Redesigning a nanobody against an MmcQ-like protein

The target is an MmcQ-like protein, possibly a single domain of it: MPDAEDVRRIALSLPDTTEKVAWSMPTFRVAGKMFATLPEDETSIAVRCPKEERDELALAEPEKFWIAGHEAQFAWVRVRLAALEDEGELRDILADSWRQAAPPRLLEAHPRLGLPPEEARSGRSPRP

The starting binder is a 123-residue nanobody: QVQLVESGGGLAKPGGSLRLSCVATGTSLRVFTPGWYRQAPGKDRELVAEITSEGSTKYADSVKGRFTISRDDAKNAVYLQMSDLKSEDTAVYYCNINFIRKRWRGGKTLDYWGQGTRVTVSS

Backbone model:
């Protein structure tokens, strides 16, 4: 299960990413723009997520995603680390948030970073 | 932990009707696409009907005009009204709900299934 050490390692591996303490907690920034935080209790992270998609995630997977009351007006979602399946899921979440904050020059230099590795087909059941 | 509980299956005569119900717990049905699938002995599982969160429906050709899917998000339930039943409708009917993440593109699909409810149509 991913933990706070994994969060820091993965976040700092992303291009032009630095760590800076703000609000008494680590924040991770790409070219100075914040894309993730690691609250002091180290059980969750907050990452960028458009409000509509955030709301859907919190309804579909409430044990994994939620909206902190003071963050409801902003495009951020909380992620419970213990509910993540593996380090790969954590990496996808962090890289996607990085992509939302990264400047154009970095997006051009890393055109696939923060995008899904391959579009997966639905594997729910056979189709007619 | 998400659970889907089907009910309403049983024995019917040709031309008869049954109403299947599926109640979800452990999640909110509102953002999912629920559906009904069926599997007859020796056959592959096939889609019967599905209904999106926006209310759009899709039906297998074999059940169009005879079956109606509906949802009640307040009760966290999805229903299949089966009318004009035929012997070829005999199968185990499974409730499914699915949600595909649009953000983060991790390739993860939430996909939950009930244990099934048997429908037998015979004279």
């Amino acid at each position: 299960m991913p933990d706070a050490e994994d969060v820091r390692r993965i976040a700092l591996s992303l291009p032009d990413t630095t760590e800076k303490v703000a609000w008494s907690m680590p924040t991770f920034r790409v070219a100075g723009k914040m894309f993730a935080t690691l609250p002091e209790d180290e059980t969750s992270i907050a990452v960028r997520c458009p409000k509509e998609e955030r709301d859907e995630l919190a309804l579909a997977e409430p044990e994994k995603f939620w909206i902190a009351g003071h963050e409801a007006q902003f495009a951020w979602v909380r992620v419970r680390l213990a509910a993540l399946e593996d380090e790969g899921e954590l990496r996808d979440i962090l890289a996607d948030s990085w992509r939302q904050a990264a400047p154009p020059r970095l997006l051009e230099a890393h055109p696939r970073l923060g995008l899904p590795p391959e579009e997966a087909r639905s594997g729910r059941s056979p189709r007619p | 932990q998400v659970q889907l509980v089907e009910s309403g299956g049983g024995l019917a005569k040709p031309g008869g009707s049954l109403r299947l119900s599926c109640v979800a717990t452990g999640t909110s049905l509102r953002v999912f696409t629920p559906g009904w699938y069926r599997q007859a002995p020796g056959k592959d599982r096939e889609l019967v009907a599905e209904i999106t969160s926006e209310g759009s429906t899709k039906y297998a050709d074999s059940v169009k005009g005879r079956f109606t899917i509906s949802r009640d998000d307040a009760k966290n339930a999805v229903y299949l009204q089966m009318s004009d039943l035929k012997s070829e409708d005999t199968a185990v009917y499974y409730c499914n709900i699915n949600f595909i993440r649009k953000r983060w593109r991790g390739g993860k699909t939430l996909d939950y299934w009930g244990q099934g409810t048997r429908v037998t149509v015979s004279s």

The site centers on an acidic, largely helical surface of the target. The binder's CDR1 loop rests on target Leu59 and Ala60. In CDR3, Arg101 and Arg103 pair with target acids, while Trp104 sits among target Cys49, Leu57, Phe65 and Ile93. Numbering runs sequentially along each chain, without an antibody scheme.

Every structure and binding verdict here is a computed prediction, not a measurement. Each variant makes substitutions in the baseline, the best binder so far, and is compared with it.

Does Gly106→Phe in CDR3 hurt binding? Result: No, it is predicted to help. The glycine only grazes target Asp92, whereas phenylalanine lies against target Pro116. Aromatic rings pair well with proline, which may outweigh the hydrogen bond lost between binder Tyr37 and target Arg124. This becomes the baseline.

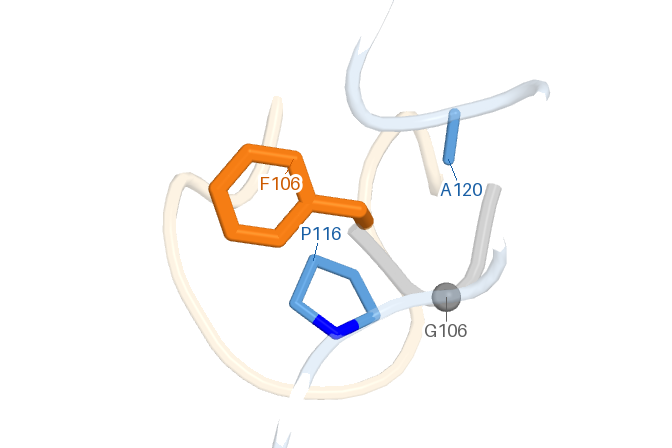
Gly106→Phe near target Pro116 and Ala120, with the old binder overlaid on the new pose (old side chain gray, new orange, target blue). Only one of the repeated predictions is pictured each time, with dashes for its possible hydrogen bonds; the text goes by what most predictions agree on, which may be fewer bonds.

With Leu29→Phe in CDR1, does the binder become less sticky? Result: No, it is modeled as about equally sticky. Neither side chain keeps hold of the target. Binder Thr27 and Ser28 lose hydrogen bonds to the target backbone, at little apparent cost. The baseline stays.

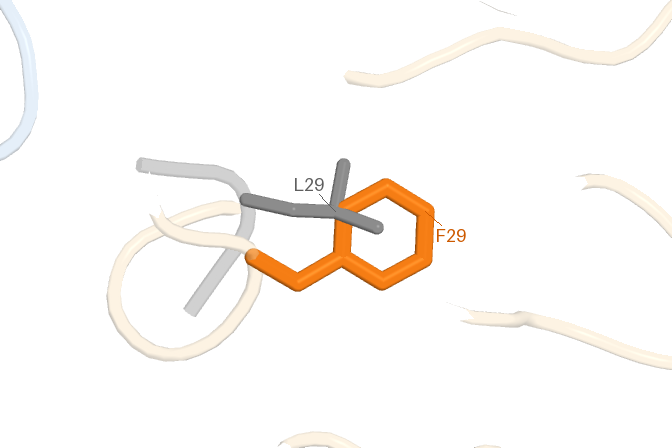
Leu29→Phe, with no target residue near enough to draw.

Consider Thr27→Ile, Val31→Lys, Glu50→Asp and Phe106→Glu. Do they raise, lower or preserve binding? Result: They sharply lower predicted binding. The variant has no reliable pose, so only the old contacts offer clues. Binder Val31 packs against target Glu56, Leu59 and Ala60, and Phe106 against target Pro116. Charges may suit these largely nonpolar contacts poorly, though no single substitution can be blamed.

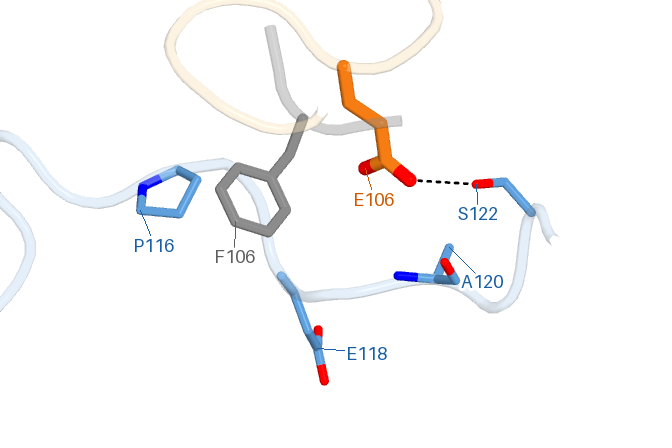
Phe106→Glu near target Pro116, Glu118 and Ala120.

Do Asn98→Glu, Arg103→Ser, Phe106→Ile and Lys108→His hurt binding? Result: Yes, predicted binding falls. The placement is uncertain, but in the baseline Arg103 forms salt bridges with target Glu53 and Asp96, and Lys108 with target Glu85. Giving these up while adding an acid plausibly works against an acidic target.

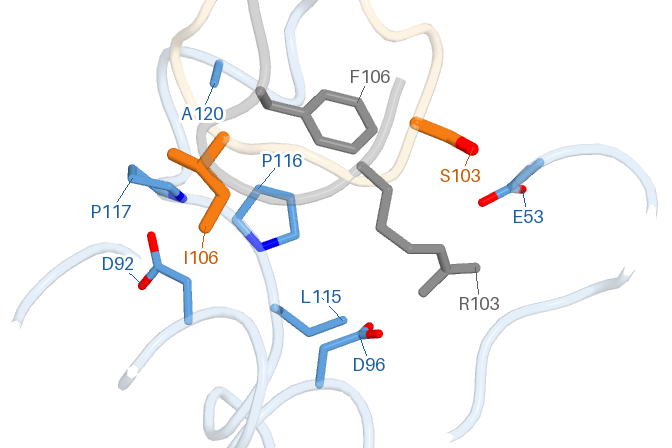
Arg103→Ser and Phe106→Ile overlaid on the baseline pose, near target Glu53, Asp96 and Pro116.

With Thr27→Val, Arg30→Ser, Phe99→Trp and Arg103→Gly, is the binder less sticky? Result: Yes, it is expected to be less sticky. No dependable pose emerges. The Arg103 salt bridges are again impossible, and a larger ring must fit where Phe99 meets target Glu56 and Ala60. Either could contribute.

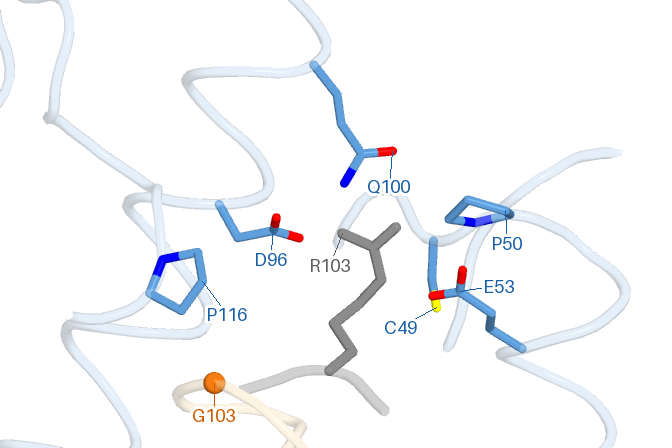
Arg103→Gly overlaid on the baseline pose, near target Pro50, Glu53 and Asp96.

Take Phe32→Ile, Asn98→Ile, Phe99→Pro and Asp111→Ser. Which way does binding move? Result: Far down, in the prediction. Both binder phenylalanines rest on target Ala60, while the other replaced residues have no steady partner. Removing the rings could undo that packing, and proline may distort CDR3, but the pose is too doubtful to tell.

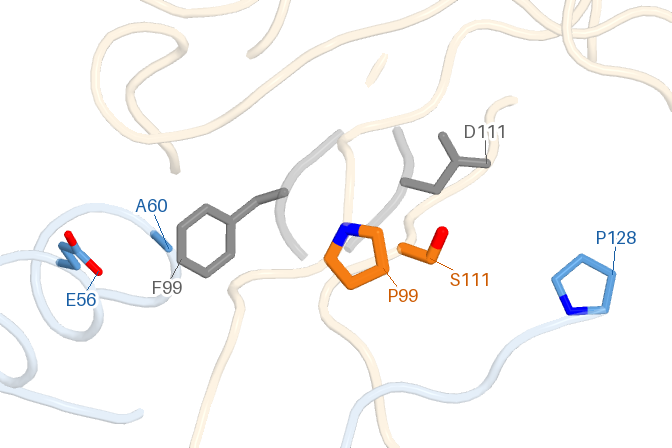
Phe99→Pro and Asp111→Ser, with target Glu56, Ala60 and Pro128.

Do Ser28→Ala, Glu50→Tyr, Arg101→Lys and Asp111→Trp hurt binding? Result: Yes, computed binding weakens. Ser28 lies against target Leu59, and Arg101 bridges target Glu61 and Glu89. Lysine keeps that charge, and the new aromatics replace residues without steady contacts. With no trustworthy pose, the cause is unclear.

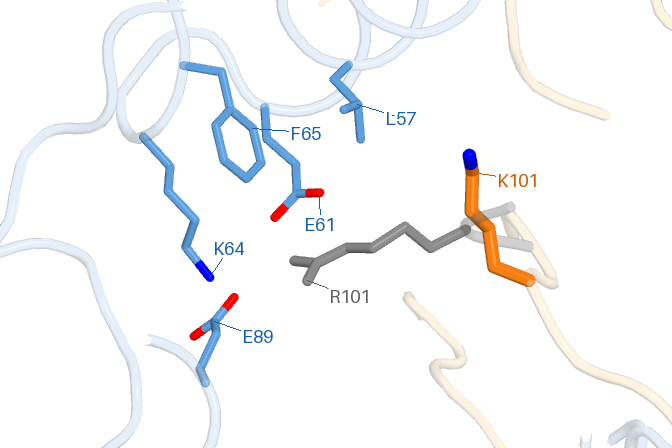
Arg101→Lys overlaid on the baseline pose, near target Glu61, Lys64 and Glu89.

Is the binder less sticky with Ser28→Asn, Val31→Leu, Phe106→Tyr and Gly107→Ser? Result: Yes, it is predicted to be much less sticky. Each side chain grows, including those against target Leu59 and Pro116. Crowding or a stiffer CDR3 is conceivable, although the model cannot settle on a placement.

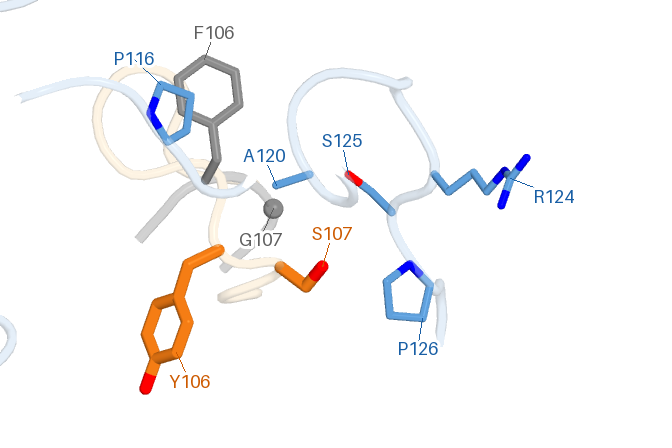
Phe106→Tyr and Gly107→Ser overlaid on the baseline pose, near target Pro116, Ala120 and Arg124.

Consider Ser28→Ile, Trp104→Val, Phe106→Tyr and Leu110→Tyr. Do they raise, lower or preserve binding? Result: They greatly lower modeled binding. Baseline Trp104 fills the target's hydrophobic pocket around Leu57, Phe65 and Ile93 and hydrogen-bonds to target Asp96. Valine is much smaller and cannot make that bond, so it is a suspect, but the pose is unresolved and the other substitutions may share the cost.

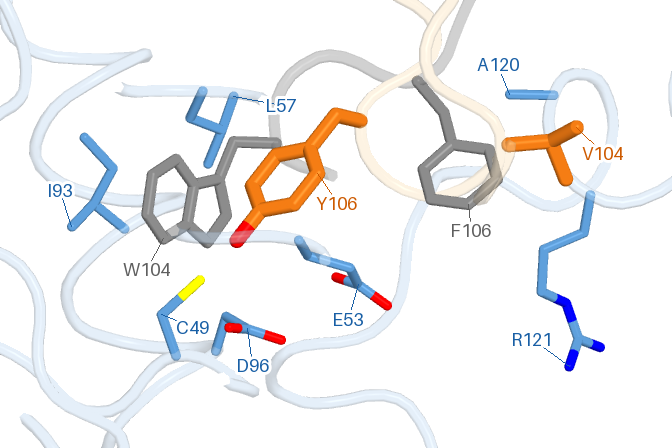
Trp104→Val and Phe106→Tyr overlaid on the baseline pose, with target Leu57, Ile93, Asp96 and Ala120.

Does Gly107→Asp hurt binding? Result: Yes, by prediction it does. This CDR3 glycine has no steady target contact, yet replacing it alone leaves the pose uncertain. The loop may need glycine's flexibility, or the new charge may repel target Glu118 and Glu119 nearby.

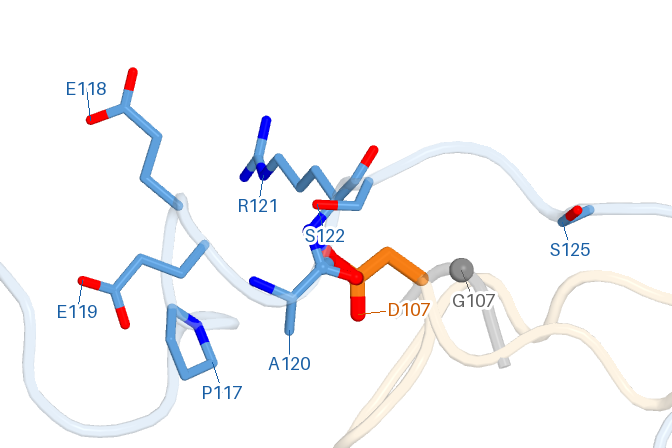
Gly107→Asp near target Glu118, Glu119 and Arg121.

With Gly26→Asn, Thr27→Phe, Arg101→His and Arg105→Asn, does stickiness drop? Result: Yes, steeply in the model. Thr27 hydrogen-bonds to the target backbone at Leu59 and Ala60, and both arginines pair with target acids, Arg105 with Glu85, Asp86 and Asp92. Without a credible pose, the effects of altering CDR1 and CDR3 cannot be separated.

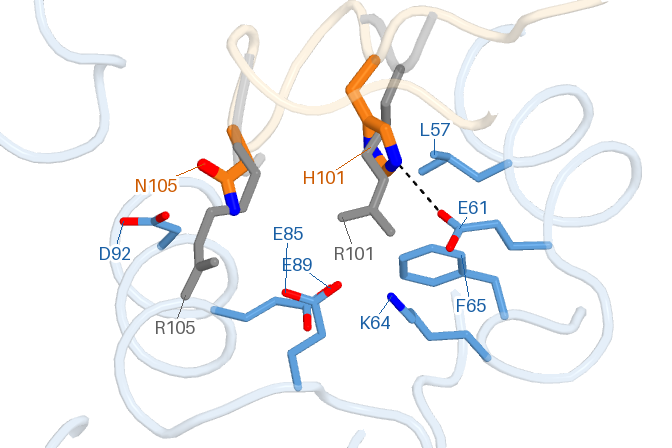
Arg101→His and Arg105→Asn near target Glu61, Glu85, Glu89 and Asp92.

Now take Asn98→Trp and Phe106→Leu. Do they raise, lower or preserve binding? Result: They raise predicted binding. Asn98 has no steady partner, but tryptophan packs against target Arg127, a favorable kind of pairing between a ring and a positive charge. Leu106 keeps target Pro116 and adds Ala120. Either could explain the gain, and both enter the baseline.

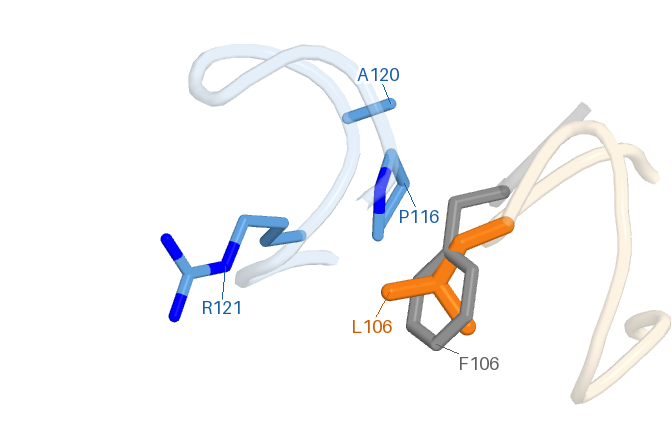
Phe106→Leu near target Pro116, Ala120 and Arg121.

Does Asp111→Leu in CDR3 hurt binding? Result: Yes, binding is expected to weaken. In this baseline, Asp111 forms a salt bridge with target Arg127. Leucine instead touches target Pro126, while binder Trp98 slips from Arg127 to Pro126 and binder Lys102 loses its bridge to target Glu56. The new packing apparently fails to repay these losses.

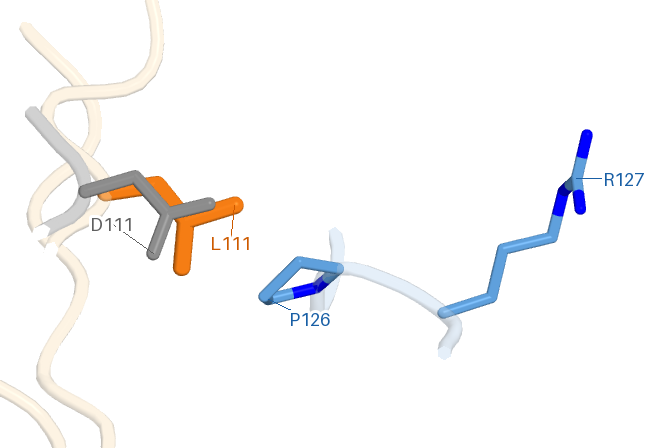
Asp111→Leu beside target Pro126 and Arg127.

With Arg30→Ser, Pro34→Ala, Arg101→Gly and Arg105→Ser, is the binder less sticky? Result: No, it is predicted to be far stickier. Positions 30 and 34 have little or no target contact before or after. Gly101 gives up arginine's salt bridges, but also its unfavorable closeness to target Lys64. Ser105 trades salt bridges for a hydrogen bond to target Asp96 and packing against target Asp92, Ile93 and Asp96.

The pose also shifts: binder Leu106 now occupies the hydrophobic pocket, and Trp104 lies along target Gly114 to Pro117. Smaller side chains may let CDR3 settle this way, though none can take sole credit. All four join the baseline.

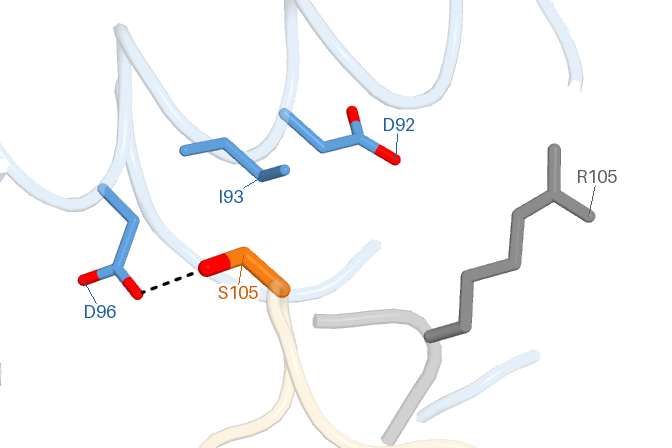
Arg105→Ser near target Asp92, Ile93 and Asp96, with the old binder overlaid on the new pose.

Consider Gly26→Ala and Lys102→Arg. Do they raise, lower or preserve binding? Result: They roughly preserve computed binding. Position 26 only brushes target Pro62 either way. Arg102 keeps lysine's salt bridge to target Glu52 and adds one to target Glu56, with no clear net benefit. The baseline stays.

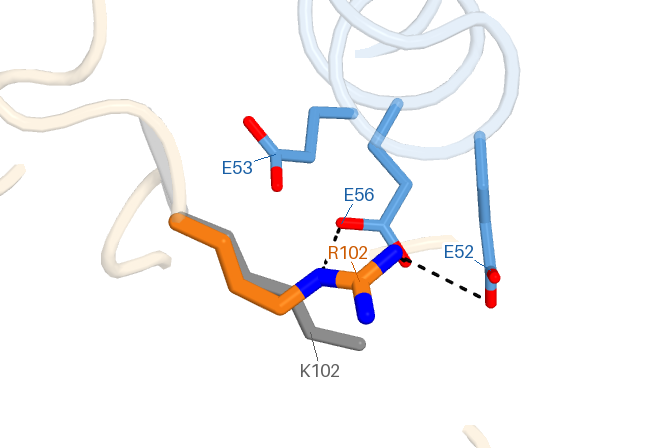
Lys102→Arg near target Glu52, Glu53 and Glu56.

Do Phe32→Tyr and Ser105→Gly hurt binding? Result: Yes, predicted binding drops severely. Tyr32 still rests on target Ala60 and gains a hydrogen bond to its backbone. Gly105 loses serine's packing and its bond to target Asp96, and binder Trp104 also leaves Asp96. That points toward the serine, although neither substitution is tested alone.

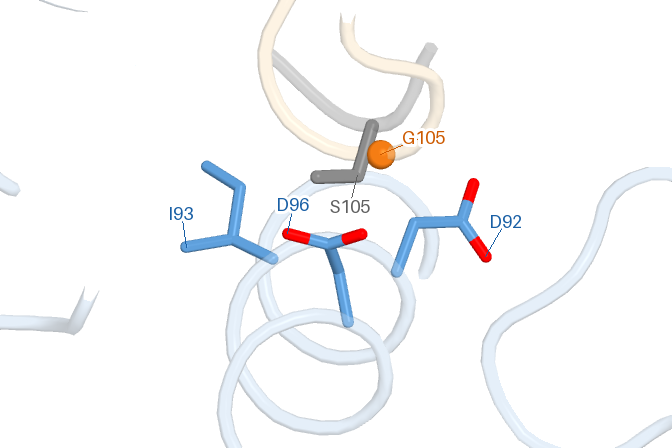
Ser105→Gly near target Asp92, Ile93 and Asp96.

The best design carries Arg30→Ser, Pro34→Ala, Asn98→Trp, Arg101→Gly, Arg105→Ser and Gly106→Leu. It has a confidently modeled interface and is predicted to bind far better than the start: QVQLVESGGGLAKPGGSLRLSCVATGTSLSVFTAGWYRQAPGKDRELVAEITSEGSTKYADSVKGRFTISRDDAKNAVYLQMSDLKSEDTAVYYCNIWFIGKRWSLGKTLDYWGQGTRVTVSS

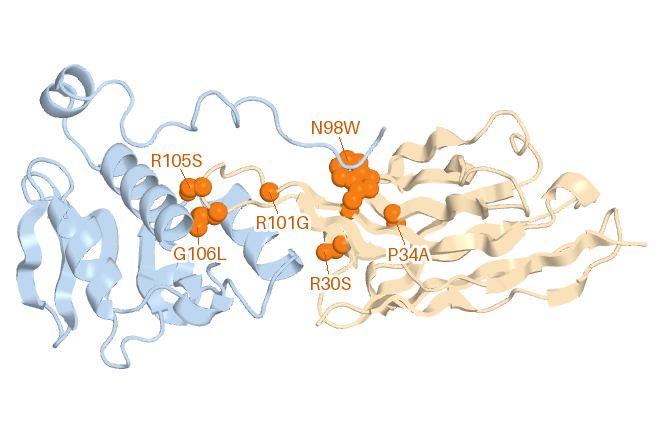
The final complex, with the target pale blue, the binder pale orange and side chains that differ from the start as orange spheres.

The predictions favor a binder that fills the target's Cys49, Leu57, Phe65 and Ile93 pocket with a hydrophobic side chain, here Leu106. Around it, they favor small residues at binder positions 101 and 105, with a serine hydroxyl for target Asp96, and tryptophans at 104 and 98 against the target's proline-rich tail. Binder Thr27, Ser28, Val31, Phe32 and Phe99 hold the target's Leu59 and Ala60 patch through hydrogen bonds and nonpolar packing.

Positive charges at binder positions 102, 103 and 108 meet the target's acids, but more salt bridges do not guarantee better predicted binding. The clearest substitutions to avoid are Gly107→Asp and Asp111→Leu, each unfavorable alone in the baseline where it is tried. Grouped substitutions also caution, less directly, against shrinking Arg103, Trp104 or Ser105, or putting charges into nonpolar contacts.